Target, a PadR family transcriptional regulator from Desulfonatronum: MPPGKSSTEVSSDKGSGQGKAERYMKPSLLLALREGRARYGYDLLTTIQEYGFVQGKAPPGMVYRHLRQLEEEGLVTSSWQTEDAGPAKRVYEITADGLDALTGWTEFMEQQAQCLLRFVERYRGLS

Starting binder, a three-helix minibinder of 63 residues: SNEERQLELFLAIMRLLRRIIRRLRESGSPEARELIRELHAKQAYLMMKYPDFADEYFDELAQ

Co-folded model of the target and the binder:
Amino acid sequence: MPPGKSSTEVSSDKGSGQGKAERYMKPSLLLALREGRARYGYDLLTTIQEYGFVQGKAPPGMVYRHLRQLEEEGLVTSSWQTEDAGPAKRVYEITADGLDALTGWTEFMEQQAQCLLRFVERYRGLS
Amino acid sequence: SNEERQLELFLAIMRLLRRIIRRLRESGSPEARELIRELHAKQAYLMMKYPDFADEYFDELAQ
């Protein structure tokens, strides 16, 4: 079952929030790992919500699917961290190629932000 | 259909960019790093412009 149903009750009834979450999931995960505040899927889920692209409760399955895809591309690596009394946790780290990808992806995102800002400024200029 | 042709072109471009990035990475050349970043940015452009096609690309990689 695809985790795309993450937008269960909260799915952007106002439009395409699910598409935005999918579109920006990979850069968000790389940034969260780069910032060093989160290392495994549940922490990553919480952290990426702060960036504003994931509306409502993002399904854990969506996060794990994108992490798997990032690992397949070599942009992150994972390993198992065994706790003394608890189950093993899968820990993710960004790779050198992942850092390069994050840089390139954020450069594209910056261009998009400039375009959006220019559009809004034209609208505001009509008043 | 036109959408099928667009998907096939998208996949071909993404595969090509990945292949070039991997060859540049394998070269070990420090001069290749900036080009690698530019190629990643082009992949990001395509993935963000065509998110459904991007899903197909990554599904292909997972096999």
């Amino acid at each position: 079952m695809p985790p795309g149903k993450s937008s269960t009750e909260v799915s952007s009834d106002k439009g395409s929030g699910q598409g935005k979450a999918e579109r920006y999931m990979k850069p968000s995960l790389l940034l969260a790992l780069r910032e060093g505040r989160a290392r495994y899927g549940y922490d990553l889920l919480t952290t990426i919500q702060e960036y504003g692209f994931v509306q409502g409760k993002a399904p854990p399955g969506m996060v794990y699917r994108h992490l798997r895809q990032l690992e397949e591309e070599g942009l992150v690596t994972s390993s198992w961290q065994t706790e003394d009394a608890g189950p093993a946790k899968r820990v993710y780290e960004i790779t050198a190629d992942g850092l390069d990808a994050l840089t390139g992806w954020t450069e594209f995102m910056e261009q998009q932000a400039q375009c959006l800002l220019r559009f809004v400024e034209r609208y505001r200029g009509l008043s | 259909s036109n959408e099928e042709r667009q998907l096939e072109l998208f996949l071909a471009i993404m595969r090509l960019l990945r292949r070039i990035i991997r060859r540049l990475r394998e070269s070990g050349s420090p001069e290749a790093r900036e080009l690698i970043r530019e190629l990643h940015a082009k992949q990001a452009y395509l993935m963000m412009k065509y998110p459904d096609f991007a899903d197909e690309y990554f599904d292909e990689l997972a096999q």

The site lay mostly on the target's helices. It comprised Glu22, Arg23, Tyr24 and Lys26; a polar stretch of Arg65, Gln69, Glu72 and Glu73, with Leu75 in a loop just beyond; and Asp97, Asp100, Ala101, Thr103, Gly104, Trp105, Glu107 and Phe108.

Nothing here was measured: all structures and effects on binding are a prediction model's presumably reasonable guesses. Each trial made one or more swaps in the template, the best binder up to that point. The first template was the starting binder, which the model could not place on the target with confidence.

## Trial 1: H40Q

The predicted effect of H40Q, in the binder's second helix, was negative. Glutamine kept some of histidine's hydrogen-bonding ability but gave up its flat ring. Neither version had a dependable position on the target, so no contact could account for the decline.

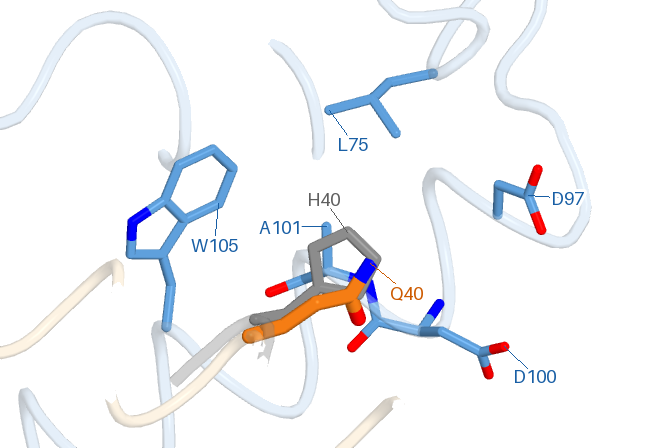
H40Q near target Leu75, Asp97, Asp100, Ala101 and Trp105, with the old side chain in gray, the new one in orange and target residues in blue. Only one of the repeated predictions is pictured each time, with dashes for its possible hydrogen bonds; the text counts only contacts that most of the models share.

## Trial 2: A44V

A44V, one turn further along that helix, was expected to hurt. Valine is bulkier than alanine and less at home in a helix. Either property might have mattered, but the binder's placement remained too uncertain to tell.

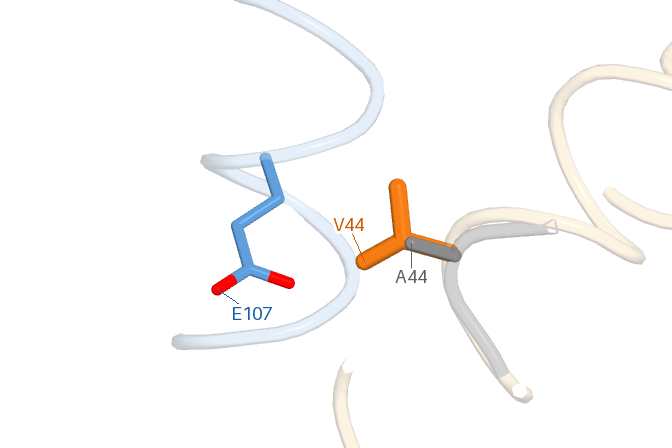
A44V in superposed models, with target Glu107.

## Trial 3: R18E, A41V, F58L

With R18E, A41V and F58L, one in each helix, the modelled interaction got weaker. The swaps reversed a charge, enlarged a small side chain and removed an aromatic ring. No reliable complex emerged, and their effects could not be separated.

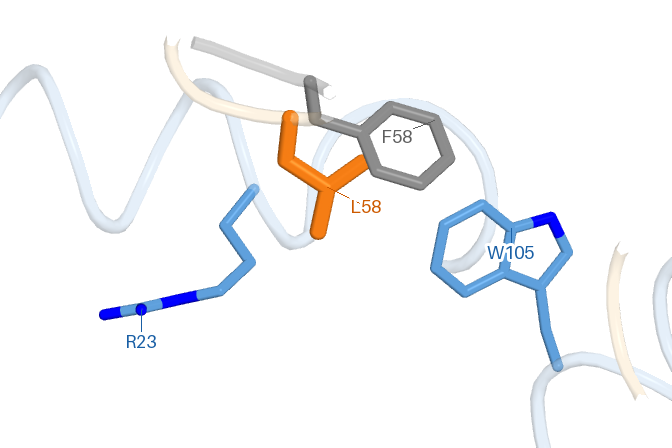
F58L in superposed models, with target Arg23 and Trp105.

## Trial 4: M47L, M48Y, L61N

Combining M47L, M48Y and L61N had a negative predicted effect. Adjacent methionines at the end of the second helix became a branched and an aromatic residue, while a leucine in the third helix turned polar. The binder still had no settled position, leaving the cause open.

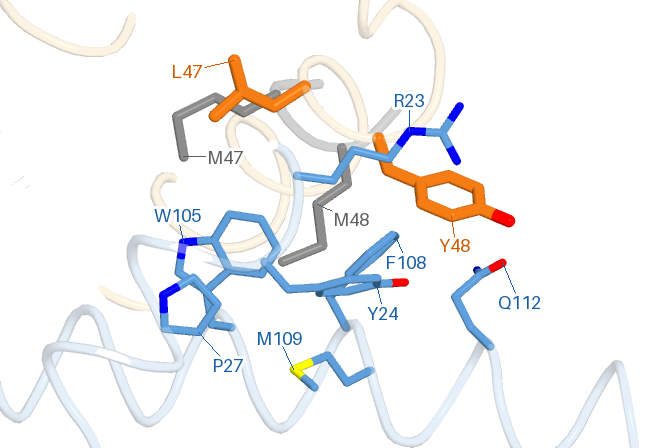
M48Y and M47L with target residues including Arg23, Tyr24, Trp105 and Phe108.

## Trial 5: R18M, F58M

R18M and F58M together were expected to hurt. Flexible, nonpolar methionines replaced a positive charge in the first helix and a ring in the third. As in trial 3, the binder's Arg18 and Phe58 were lost together, so neither could be singled out, and there were no trustworthy contacts to compare.

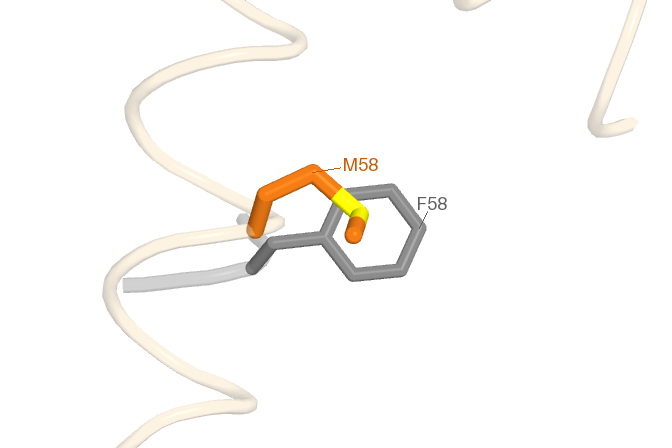
F58M in superposed models, with no target residue near enough to be drawn.

## Trial 6: I21V, R22Y, Y45E

The set I21V, R22Y and Y45E weakened the modelled interaction. It shortened a hydrophobic side chain and traded a charge for a ring in the first helix, and traded a ring for a charge in the second. The docking stayed uncertain and offered no explanation.

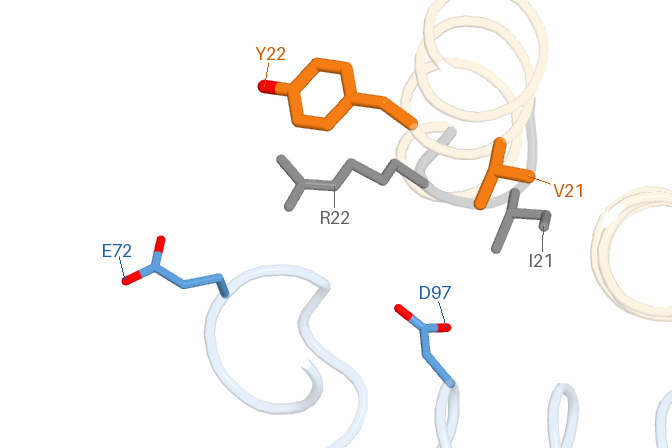
R22Y and I21V with target Glu72 and Asp97.

## Trial 7: A41L, M47Y, Y57K

For A41L, M47Y and Y57K, the predicted effect was negative. The second helix gained bulk, and the third exchanged an aromatic residue for a lysine. Enlarging the binder's Ala41 had again accompanied a decline, though in mixed company and without a credible complex.

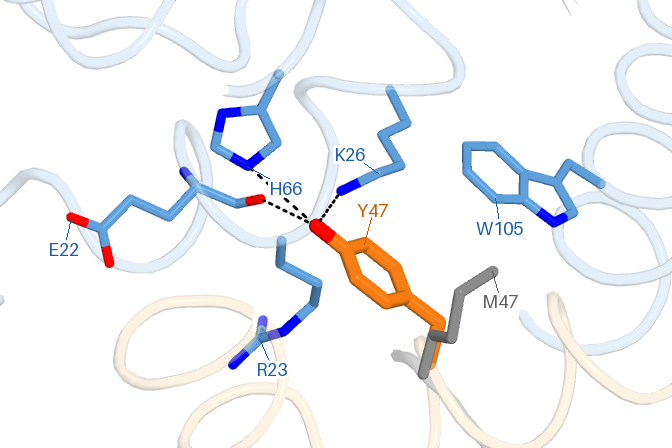
M47Y with target Glu22, Arg23, Lys26, His66 and Trp105.

## Trial 8: L61Y

L61Y, near the end of the third helix, left the modelled interaction about the same. The larger, aromatic side chain did not settle the binder onto the target, and the template kept its leucine.

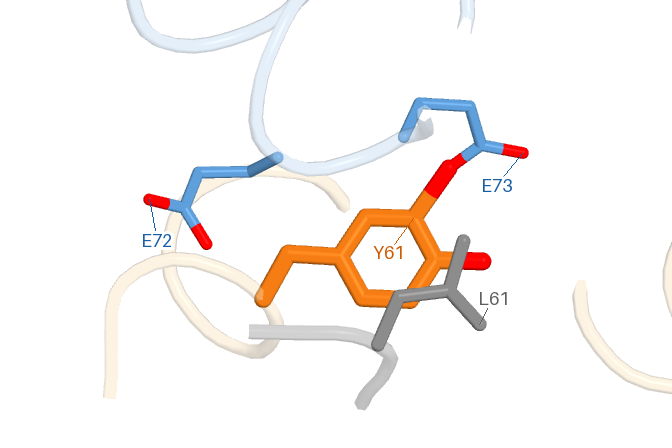
L61Y with target Glu72 and Glu73.

## Trial 9: I21L, R25F

The pair I21L and R25F was expected to hurt. Both lay in the first helix, where one reshaped a hydrophobic side chain and the other replaced a positive charge with a nonpolar ring. Placement was unreliable before and after, so the reason was unclear.

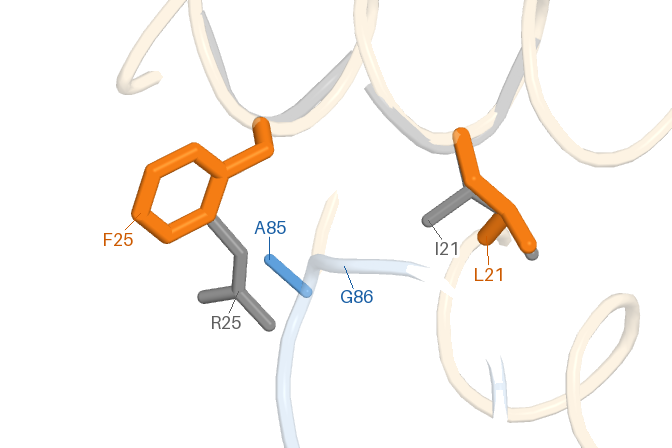
R25F and I21L in superposed models, with target Ala85 and Gly86.

## Trial 10: M48F

With M48F, the modelled interaction got stronger. For the first time the binder took up a well-defined position. Its Phe48, at the end of the second helix, rested against the target's Arg23, Tyr24 and Phe108, and made a backbone hydrogen bond to that arginine.

A rigid ring probably suited this patch better than a flexible methionine, since it could meet both the aromatic side chains and the arginine's long stem. Tyrosine had brought no such gain in trial 4, where the accompanying swaps may have masked it. M48F entered the template.

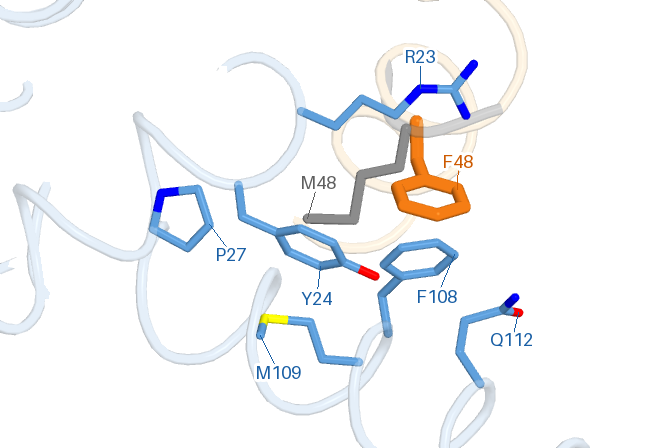
M48F with target residues including Arg23, Tyr24 and Phe108.

## Trial 11: H40Y

The predicted effect of H40Y was strongly positive. The binder's His40 had touched the target's Asp100 and Ala101, and Tyr40 kept those contacts while reaching on to Gly104 and Trp105. Elsewhere, the binder's Gln43 and Asp59 gained hydrogen bonds to the target's Trp105 and Gln69, respectively, and its Phe58 met the target's Glu73. The binder's Pro51 lost contact with the target's Arg23.

The larger ring plausibly filled the space beside the target's small alanine and glycine and seated the whole binder better. That reading also fitted the decline with ringless glutamine in trial 1, uncertain as that complex was. H40Y was carried forward.

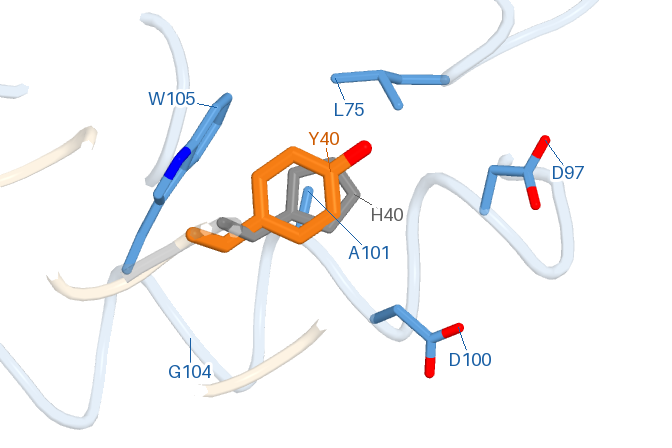
H40Y with target Leu75, Asp97, Asp100, Ala101, Gly104 and Trp105.

## Trial 12: R25K, A41N, D55Y

R25K, A41N and D55Y made the modelled interaction much weaker. The binder no longer docked convincingly. In the template, its Arg25 had formed a salt bridge with the target's Asp97, and its Ala41 had lain against the target's Gly104. Its Asp55 had paired with the target's Arg65, despite the like charge of the target's Glu22 nearby.

Lysine kept a positive charge but had less reach, asparagine may have crowded the close approach to glycine, and tyrosine could not form a salt bridge. Any of these could have contributed. The template was unchanged.

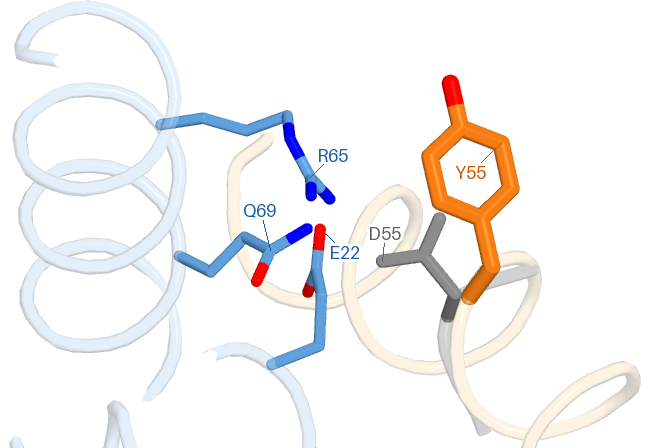
D55Y in superposed models, with target Glu22, Arg65 and Gln69.

## Trial 13: M47Q, F58Y

Together, M47Q and F58Y were expected to help. The binder's Gln47 stayed against the target's Trp105, as methionine had, and added a hydrogen bond to the target's Lys26. In the third helix, Tyr58 kept phenylalanine's contacts with the target's Lys26, Gln69 and Glu73, and now hydrogen-bonded to that glutamate.

The surroundings shifted too. The binder's Tyr40 left the target's Gly104 and met Leu75, and the binder's Pro51 returned to the target's Arg23. Bonds from the binder's Arg18 to the target's Glu73, and from the binder's Gln43 to the target's Trp105, disappeared.

Each swap added a polar group beside a charged partner while preserving packing, a likely reason for the gain, though neither was tested alone. Both joined the template.

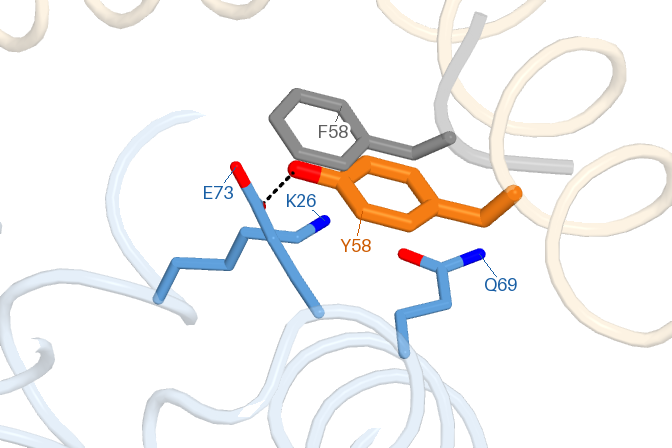
F58Y with target Lys26, Gln69 and Glu73.

## Trial 14: D52K

D52K had an essentially neutral predicted effect. The binder's Asp52, early in the third helix, had only grazed the target's Ser11, and lysine found no lasting partner. The position was presumably too peripheral for its charge to matter, and the template kept aspartate.

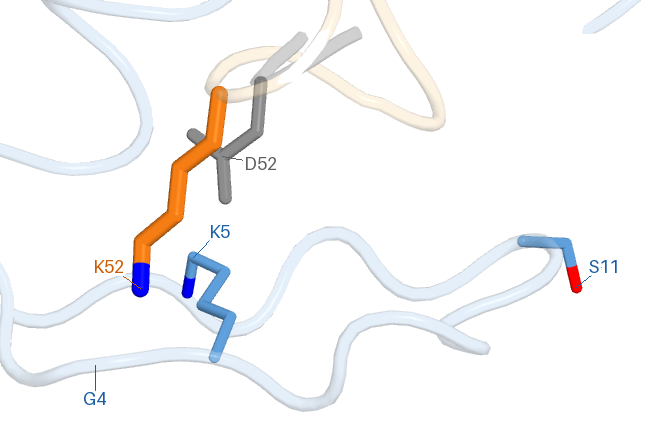
D52K with target Gly4, Lys5 and Ser11.

## Trial 15: I36M

After I36M, the modelled interaction was weaker. Isoleucine and methionine both lay against the target's Asp100, but the binder's Arg33, a turn earlier in the second helix, lost its packing against that aspartate. The longer, more flexible methionine may have disturbed this neighbor, although the contacts changed little. The swap was dropped.

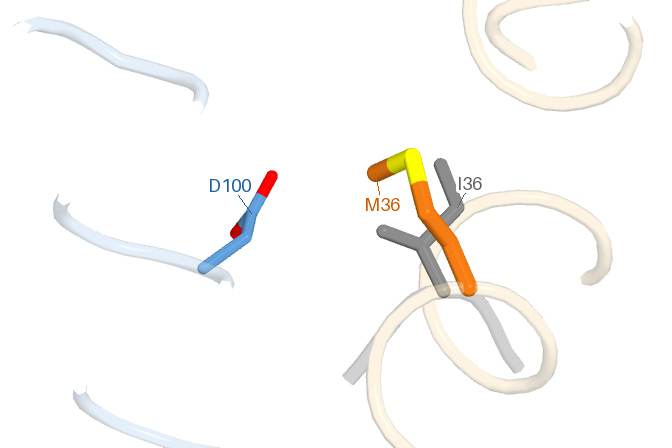
I36M with target Asp100.

## Trial 16: F48Y

F48Y was expected neither to help nor to hurt. Like phenylalanine in the current template, the binder's Tyr48 nestled against the target's Arg23, Tyr24, Trp105 and Phe108 and held the backbone hydrogen bond to the arginine. The ring appeared to be what counted, with the hydroxyl merely tolerated. This suggested that trial 4 had suffered from its other swaps or its different background. Phe48 stayed.

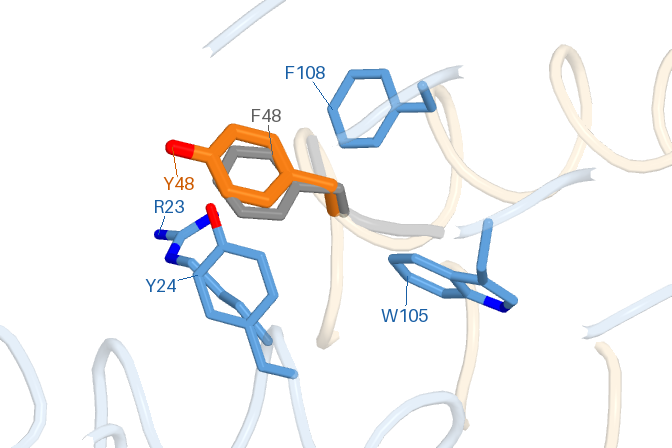
F48Y with target Arg23, Tyr24, Trp105 and Phe108.

## Trial 17: R37D, F48T

The predicted effect of R37D with F48T was strongly negative. The binder lost its defined position on the target. Its Arg37 had touched the target's Asp100 and Thr103 and formed a salt bridge with the former, so aspartate would have brought like charges together. At position 48, threonine was probably too small to cover the target's aromatic patch. Both ends of the second helix's contact surface changed at once, so the loss could not be apportioned. Neither swap was kept.

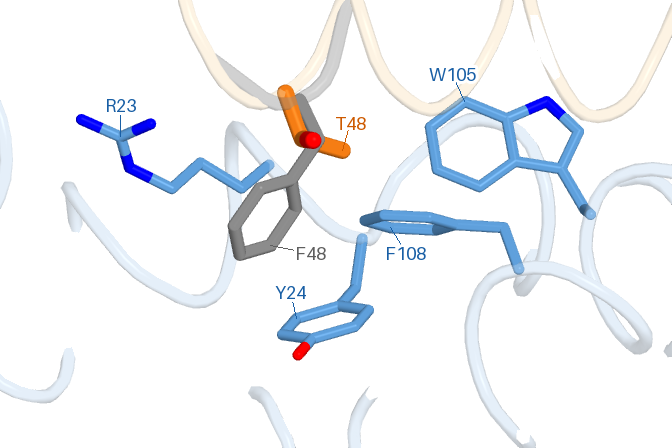
F48T in superposed models, with target Arg23, Tyr24, Trp105 and Phe108.

## Trial 18: I13E, I20A, Y45E

I13E, I20A and Y45E strengthened the modelled interaction. Positions 13 and 20, in the first helix, had no persistent contact with the target before or after. The binder's Glu45 lay against the target's Phe108, as tyrosine had, and the hydrogen bond from the binder's Gln47 to the target's Lys26 was lost.

These contacts did not explain the gain. Alanine and glutamate both favor helices, so an effect on the binder's own fold was possible. Y45E had also been part of the decline in trial 6 and could not be credited alone. All three swaps passed into the template.

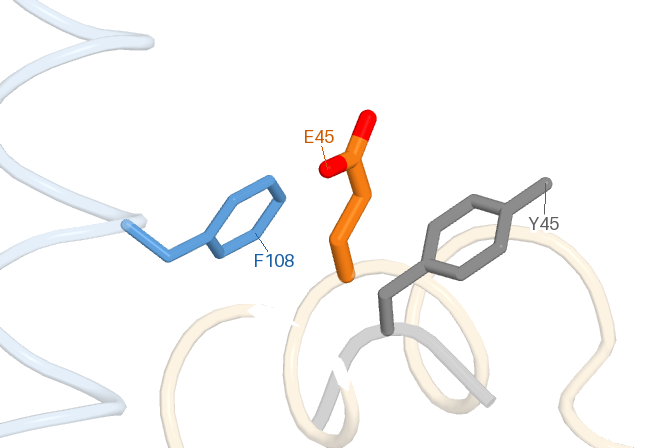
Y45E with target Phe108.

## Trial 19: Q47Y

Q47Y was expected to hurt. The binder's Gln47 had rested on the target's Trp105, whereas tyrosine gave up that contact and only brushed the target's Arg23 and Lys26. The binder's Gln43 gained hydrogen bonds to the target's Glu73 and Trp105, but its Tyr40 lost touch with the target's Leu75.

The ring seemed to fit poorly where the slimmer methionine and glutamine had both lain against the tryptophan. The template kept Gln47.

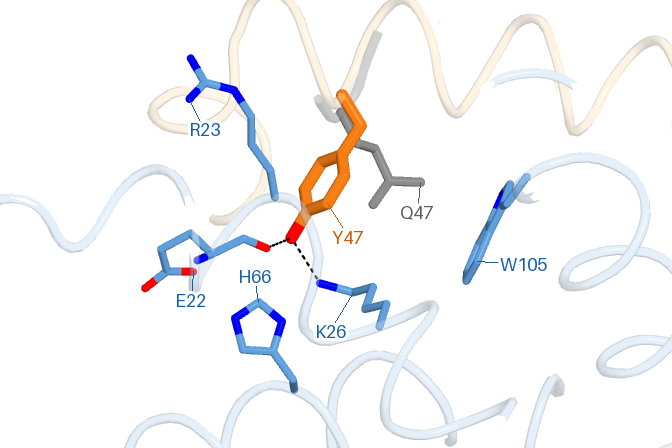
Q47Y with target Glu22, Arg23, Lys26, His66 and Trp105.

## The final design

The best design overall came from trial 18: SNEERQLELFLAEMRLLRRAIRRLRESGSPEARELIRELYAKQAELQFKYPDFADEYYDELAQ

It carried I13E, I20A, H40Y, Y45E, M47Q, M48F and F58Y. Its predicted interaction was much stronger than that of the starting binder, and the model placed it on the target with confidence.

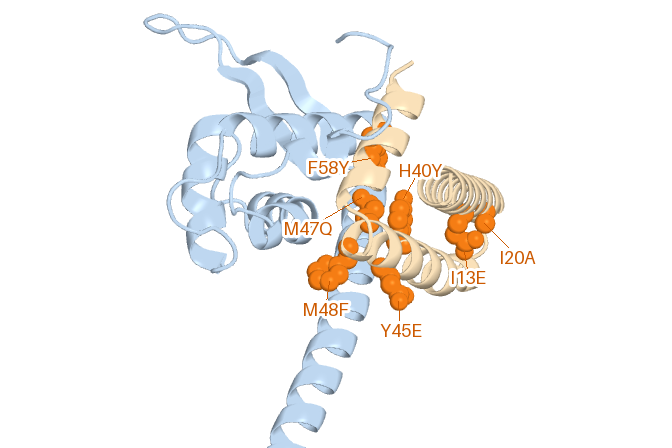
The whole final complex, with the target in pale blue, the binder in pale orange and side chains that differ from the start as orange spheres.

## What the target wants

The predictions most clearly favored aromatic rings at two positions in the binder's second helix, each supported by a single swap. Position 48 took phenylalanine or tyrosine against the target's Arg23, Tyr24, Trp105 and Phe108. Position 40 preferred tyrosine, beside the target's Leu75, Asp100 and Ala101. Between them, the models suggested keeping alanine at 41, facing the target's Gly104, and at 44, facing its Trp105 and Phe108. A slim side chain such as glutamine suited position 47.

The surrounding polar contacts rested on less direct evidence. The binder's Arg25 paired with the target's Asp97, and its Arg33 and Arg37 with the target's Asp100. In the third helix, Asp55 met the target's Arg65 and Gln69, Tyr58 offered both packing and a hydrogen bond to the target's Glu73, and Leu61 and Ala62 lay against the target's Glu72.

The predictions disfavored tyrosine at binder position 47, methionine in place of Ile36 and, with less certainty, added bulk at 41 or 44. The largest predicted losses came from combined swaps that disturbed a salt bridge together with a packing position, such as placing an acid opposite the target's Asp100 while removing the ring at 48.